User: What surface does this nanobody cover on its target, a conserved domain protein from Pseudomonas?

Target: MTSQNKNWIVRDDRASDVNTLTVAGVVPTTASNTFPMLTVSNTQGGTGQLVLNLTYKTEDYGLQVMGEAQVIYTQPSDPTITSVWIYQDNKLLVGIDDITVIH

Starting nanobody: EVQLVESGGGLVQPGGSLRLSCAASGFPFFIYFMSWVRQAPGKGLEWIGRIDLFGDTAYNPSLKSLVTISRDNSKNTLYLQMNSLRAEDTATYYCARQRIGFPGPYGGSIGGLDYWGQGTTVTVSS

Modelled complex:
Amino acid sequence: MTSQNKNWIVRDDRASDVNTLTVAGVVPTTASNTFPMLTVSNTQGGTGQLVLNLTYKTEDYGLQVMGEAQVIYTQPSDPTITSVWIYQDNKLLVGIDDITVIH
Amino acid sequence: EVQLVESGGGLVQPGGSLRLSCAASGFPFFIYFMSWVRQAPGKGLEWIGRIDLFGDTAYNPSLKSLVTISRDNSKNTLYLQMNSLRAEDTATYYCARQRIGFPGPYGGSIGGLDYWGQGTTVTVSS
Repeated sequence: MTSQNKNWIVRDDRASDVNTLTVAGVVPTTASNTFPMLTVSNTQGGTGQLVLNLTYKTEDYGLQVMGEAQVIYTQPSDPTITSVWIYQDNKLLVGIDDITVIH
Repeated sequence: EVQLVESGGGLVQPGGSLRLSCAASGFPFFIYFMSWVRQAPGKGLEWIGRIDLFGDTAYNPSLKSLVTISRDNSKNTLYLQMNSLRAEDTATYYCARQRIGFPGPYGGSIGGLDYWGQGTTVTVSS
């Protein structure tokens, strides 16, 4: 069982006027022009697992400074999802099974 | 639409304390880094500090002993506590939202702040 990472949250707001699953986190950055992204993985996990990849996009102009950035992924609410697994460079970064549900 | 509304400014004596508030609406406040920035009359913008979505803060080193940033996500509100105020702290104070994915500053960058409030004015005078 992967322990919870204090820098990540998963919130599934099932209210009919919201209907959104949100995965949000704080990740390190190595330059001011390097931007984190979360995308859904084509590689499926087990039953009830949402699998995401953390990647970084580098743009042309920036400062070589260490920092942090928030990263977010959203999709429609899905009560069948019970855990979120985030990979970077094909390595497990974090597993989150403490999903906050709002009705 | 995104709205940020600062309040709590006014006249304060040197050595006094003041708490500013920023009411946020129109976006999911709880996932955003938020910053305070100030501009003294006739001066450029000075970044004060930021708070991440988990409540962890980073401050402009020159202001670190003066200020405390906090947030209450249940009220969509950002706060700035200022203590031991001096005449040079006279300024318009802005809250601002950091763009998602934009690398956050160490030590004073205002790059990546995409929405700003209209500001609240603090005057420190005898």

Advisor: Mostly beta strands. The binder's CDR1 and CDR2 loops cover a hydrophobic patch formed by target I9, A24, V26 and I72, while CDR3 pairs backbone to backbone with target E68 and Q70 and reaches F35. Numbering is sequential along each chain. Every structure and outcome here is computed, and none rests on a binding measurement.

User: Taking the best design so far as the parent each time, does G101E reduce the binder's affinity?

Advisor: Yes, it reduces predicted affinity sharply. Binder G101 makes a backbone hydrogen bond with target Q70, whereas the glutamate candidate has no reliable pose. A charge may be hard to accommodate so close to the target strand.

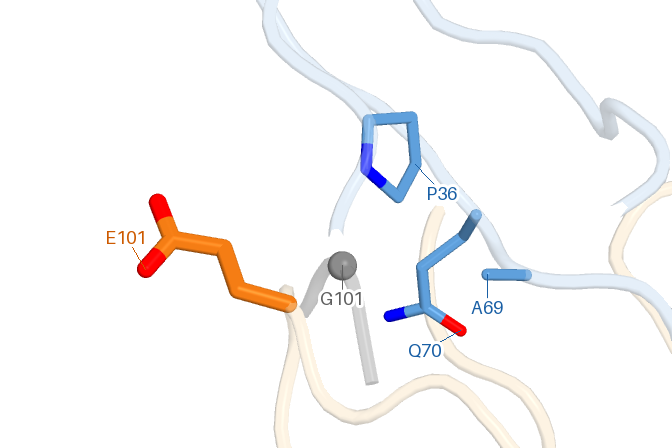
G101E near target P36, A69 and Q70, with the old side chain gray, the new one orange and target residues blue. Dashes in these pictures mark polar contacts in a single prediction; only those that persist from model to model count as bonds in the text.

User: Will the target be bound less tightly after R99G/P103Y?

Advisor: Yes, less tightly, as modelled. In the parent, R99 only grazes target Q70, while P103 nestles against target T29, S32 and F35. Tyrosine may fit that niche poorly, but the candidate's pose is uncertain and either mutation could contribute.

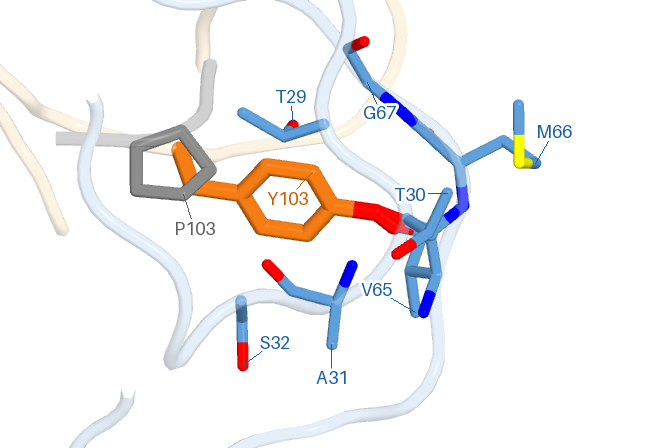
P103Y beside target T29, S32 and V65.

User: Which direction does affinity move with I31V/I100F?

Advisor: Nowhere much, in the prediction, so the parent stays. Binder position 31 still touches target A24 and I72, and position 100 still touches Q70 and I72. These hydrophobic substitutes seem to do the same jobs.

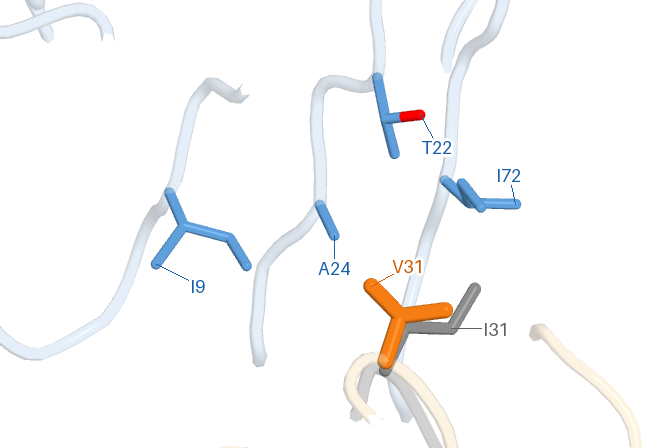
I31V beside target A24 and I72.

User: With I100Q/P103R, is binding tightened or loosened?

Advisor: Loosened, by the look of the model. The parent's I100 rests on target Q70 and I72, and its P103 sits by F35. With both made polar, the binder cannot be placed with confidence, so lost nonpolar packing is only a possible cause.

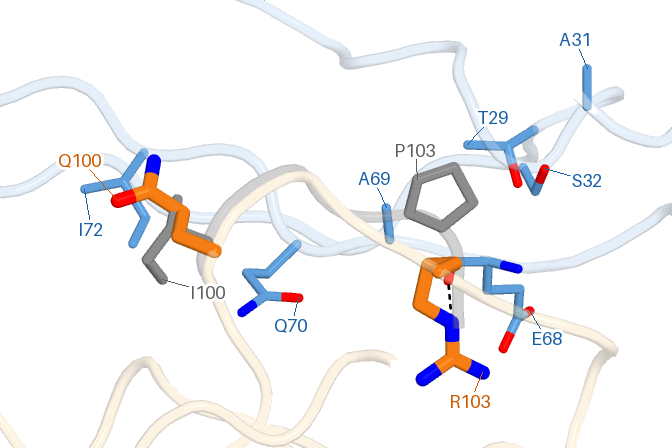
I100Q/P103R with target T29, S32, Q70 and I72.

User: Does G104I reduce affinity?

Advisor: No, it raises predicted affinity greatly, and this candidate becomes the parent. Position 104 keeps its backbone hydrogen bond with target E68. The gains come next door, where binder P105 now meets target V65 and Y106 forms a backbone bond with target M66. Isoleucine is less flexible than glycine and favors extended conformations, so it probably helps CDR3 lie along the target strand.

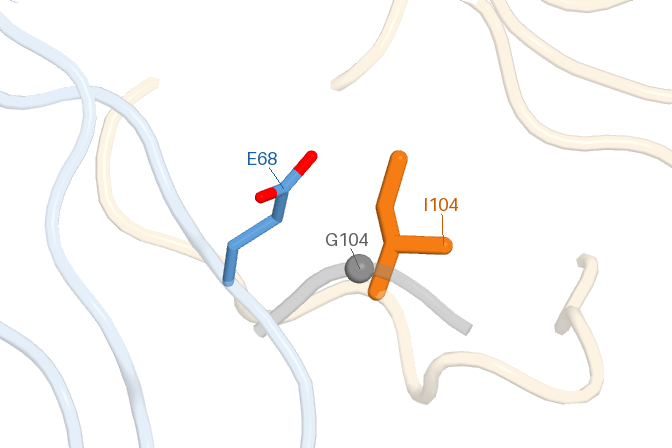
G104I beside target E68.

User: Will the target be bound less tightly after I100H/G101W?

Advisor: Yes, less tightly, according to the prediction. Histidine preserves the contacts with target Q70 and I72. Tryptophan keeps the backbone bond to Q70 and adds packing against target V71 and I72, but binder F33 loses target A69. The added bulk may unsettle neighboring contacts.

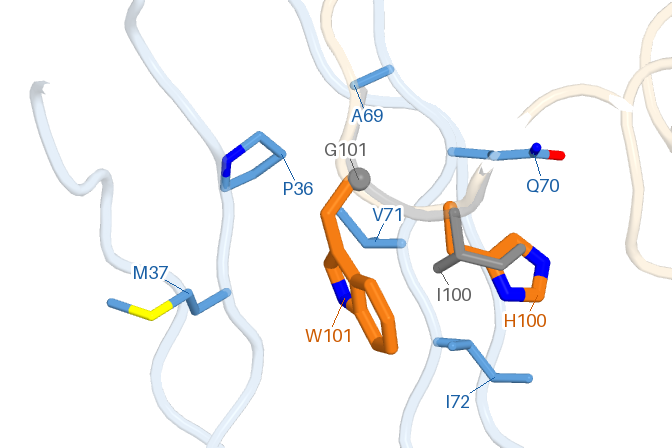
I100H/G101W with target A69, Q70, V71 and I72.

User: Which direction does affinity move with P105Y?

Advisor: Downward, as computed. Tyrosine retains proline's contact with target V65 and also reaches S32, so lost packing at this position is not the explanation. Proline's ring restrains the backbone, which may be worth more than the extra contact.

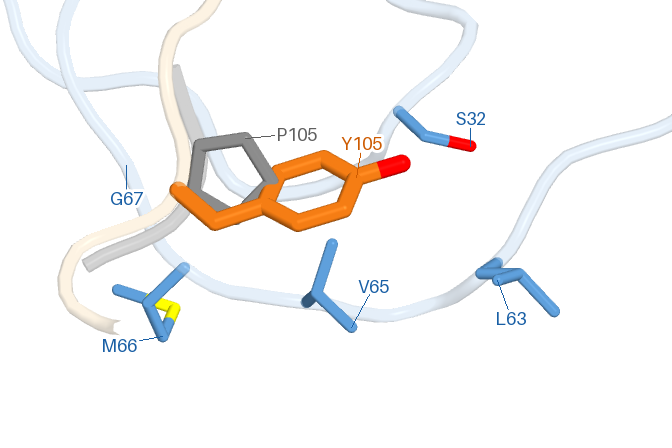
P105Y near target S32 and V65.

User: With L53F/G101V, is binding tightened or loosened?

Advisor: Greatly loosened, the model suggests. In CDR2, L53 touches target V26, and phenylalanine spreads onto I9, A24, G25 and Q70 as well. However, V101 loses the backbone bond to target Q70 and merely brushes the surface, while binder F33 leaves target A69. The missing bond is a plausible cause, though neither mutation is isolated.

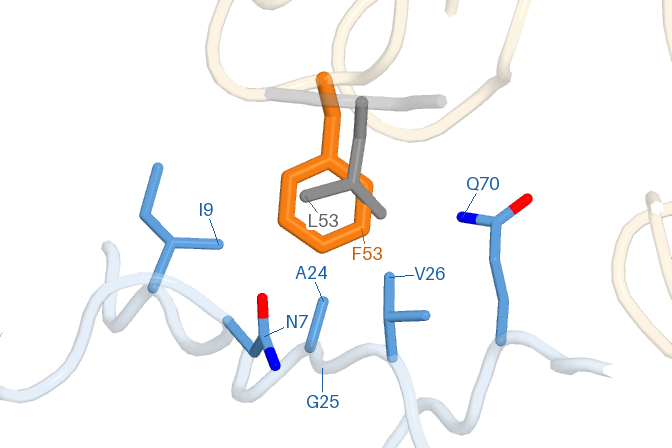
L53F among target I9, A24, G25, V26 and Q70.

User: Does Q98F/I104L reduce affinity?

Advisor: No, it leaves predicted affinity about as is, and the parent is retained. Binder Q98 has no lasting target contact, while F98 gains a backbone hydrogen bond to target Q70 without evident benefit. Leucine keeps the bond to target E68, suggesting that position 104 accepts another aliphatic residue.

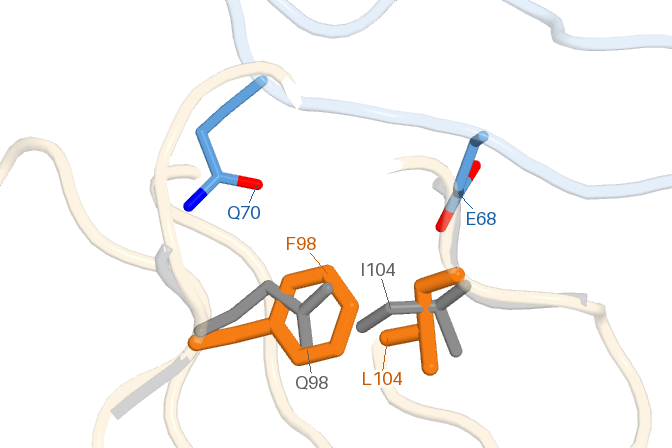
Q98F/I104L with target E68 and Q70.

User: Will the target be bound less tightly after Q98F/P105G?

Advisor: Yes, weaker binding is predicted. Position 98 makes no stable contact before or after. Glycine at 105 gives up proline's packing against target V65 and only skims M66 and G67. Since Q98F is tolerated alongside I104L, losing the proline is the likelier problem.

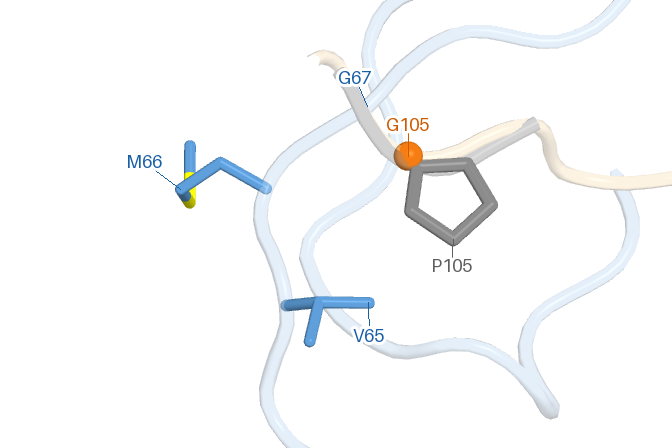
P105G beside target V65, M66 and G67.

User: Which direction does affinity move with F54H/Y106T?

Advisor: Steeply downward, in the model. Binder F54 lies against target N7, W8, I9 and V26. Histidine instead hydrogen-bonds to the backbone of K6, N7 and W8, leaving the hydrophobic I9 and V26. Threonine at 106 keeps the backbone bond to target M66 and adds another hydrogen bond, but loses tyrosine's packing across M66, G67 and E68. The new polar bonds apparently cannot replace what the two rings provide together.

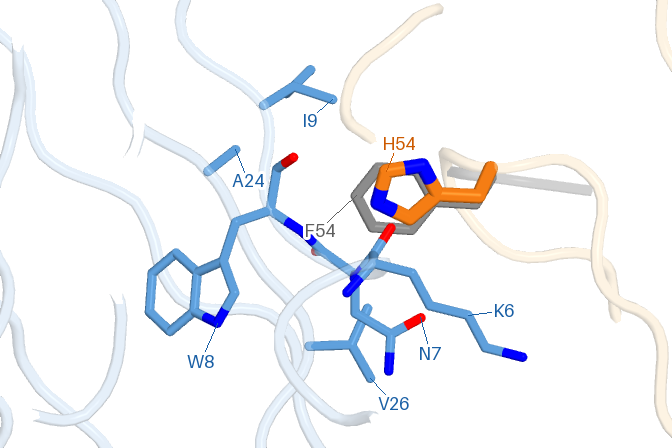
F54H near target K6, N7, W8, I9 and V26.

User: With G101Y/I104H, is binding tightened or loosened?

Advisor: Loosened, going by the prediction, and the pose shifts. Binder Y101 pairs with target E68 instead of Q70, taking over the former partner of position 104, while H104 moves to target V65. Binder I100 loses target Q70 and I72. CDR3 seems to slide along the strand into a less favorable register.

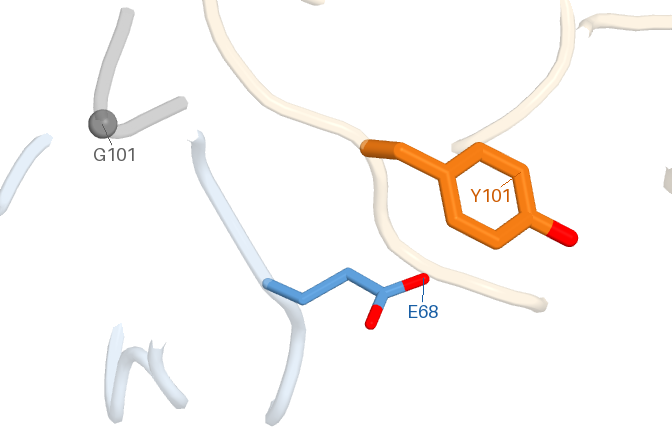
G101Y beside target E68, with the old binder laid onto the new pose.

User: Does G101W alone reduce affinity?

Advisor: Yes, it reduces modelled affinity. Tryptophan again keeps the bond to target Q70 and adds contacts with V71 and I72, and binder F33 again loses target A69. This mutation therefore carries a penalty without I100H, perhaps because its large, rigid ring is awkward here.

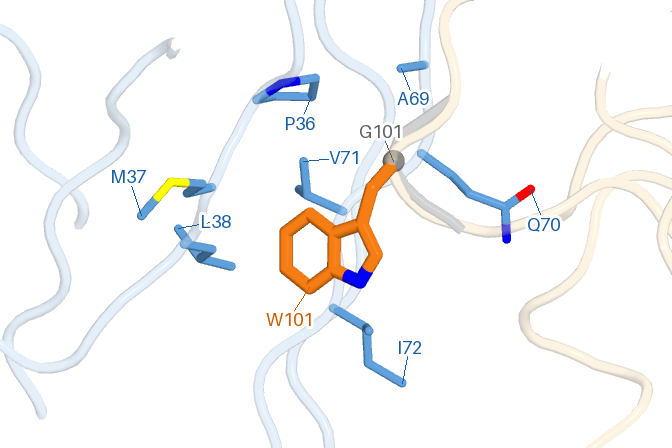
G101W among target A69, Q70, V71 and I72.

User: Will the target be bound less tightly after Q98Y/I100A?

Advisor: No, more tightly, as predicted, and both mutations join G104I in the parent. Y98 gains a backbone hydrogen bond to target Q70, while alanine at 100 gives up Q70 but keeps I72. In CDR1, Y32 now meets target Q70 and I72, and I31 trades a backbone bond to Q70 for packing against target A24. A smaller residue at 100 may let CDR1 settle closer, though the credit belongs to the pair.

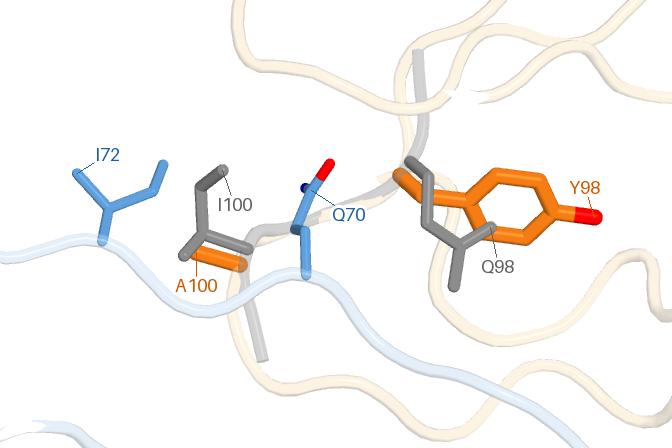
Q98Y/I100A with target Q70 and I72.

User: Which direction does affinity move with R99G/A100T?

Advisor: Computed affinity stays roughly put, and so does the parent. Position 99 bonds to target Q70 through its backbone, which glycine can also do. Threonine at 100 keeps target I72 and adds Q70. The arginine side chain looks dispensable, hinting that P103Y is the costly half of R99G/P103Y.

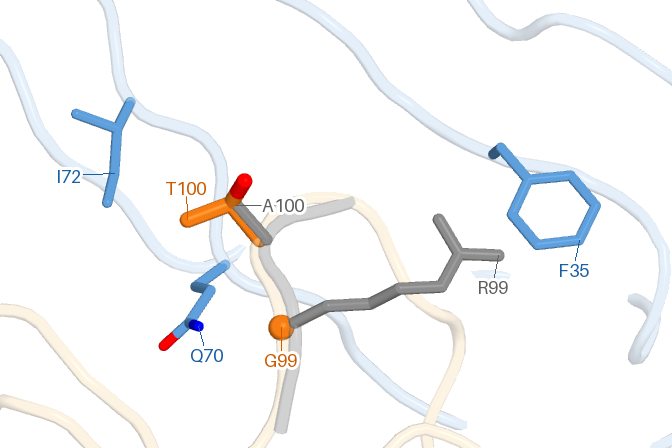
R99G/A100T near target F35, Q70 and I72.

User: With G101M/F102Y, is binding tightened or loosened?

Advisor: Tightened, by the look of the prediction, and both mutations are kept. Methionine preserves the backbone pairing with target Q70, adds another hydrogen bond to it and lies against V71 and I72. Tyrosine at 102 stays on target F35. Binder I31 and L53 gain contacts with Q70, while Y32 loses its packing and F33 a backbone bond. Flexible methionine may fit this surface more easily than tryptophan, but F102Y and the changed parent could also matter.

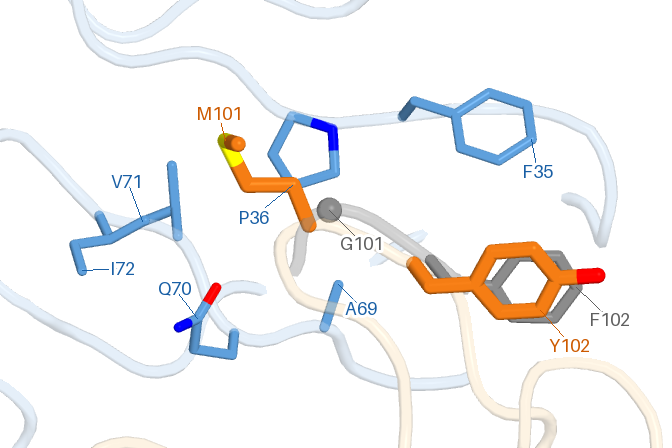
G101M/F102Y with target F35, Q70, V71 and I72.

User: Which design ranks highest overall?

Advisor: The one carrying Q98Y/I100A/G101M/F102Y/G104I. It is predicted to bind far better than the start, with a confidently modelled interface.

Its sequence: EVQLVESGGGLVQPGGSLRLSCAASGFPFFIYFMSWVRQAPGKGLEWIGRIDLFGDTAYNPSLKSLVTISRDNSKNTLYLQMNSLRAEDTATYYCARYRAMYPIPYGGSIGGLDYWGQGTTVTVSS

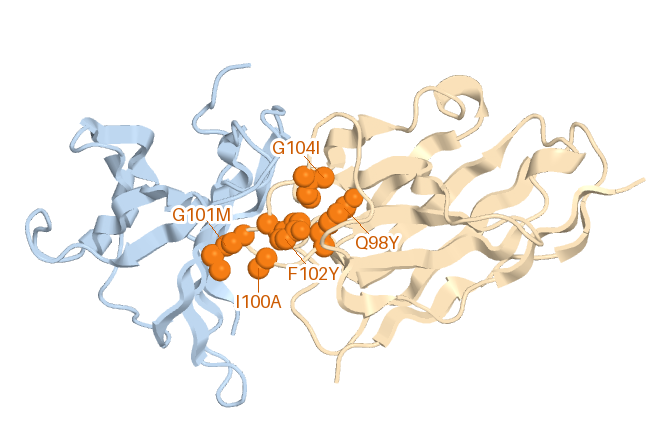
The whole final complex, with the target pale blue, the binder pale orange and side chains that differ from the start as orange spheres.

User: What does this target want from a binder?

Advisor: The predictions favor a CDR3 whose backbone pairs with target Q70, E68 and M66 through binder positions 101, 104 and 106. That arrangement is best served by isoleucine at 104, or apparently leucine, followed by proline against target V65. They also favor keeping an aromatic at 102 and proline at 103 by target F35. Y98 with a small residue at 100, and M101 with Y102, are supported as pairs.

Around that core, binder F30, I31, F33, L53 and F54 cover the hydrophobic patch, and R50 forms a salt bridge with target E68. The predictions argue against glutamate or tryptophan at 101, and less directly against valine or tyrosine there. They likewise discourage replacing either CDR3 proline, or trading the rings of F54 and Y106 together for smaller polar side chains.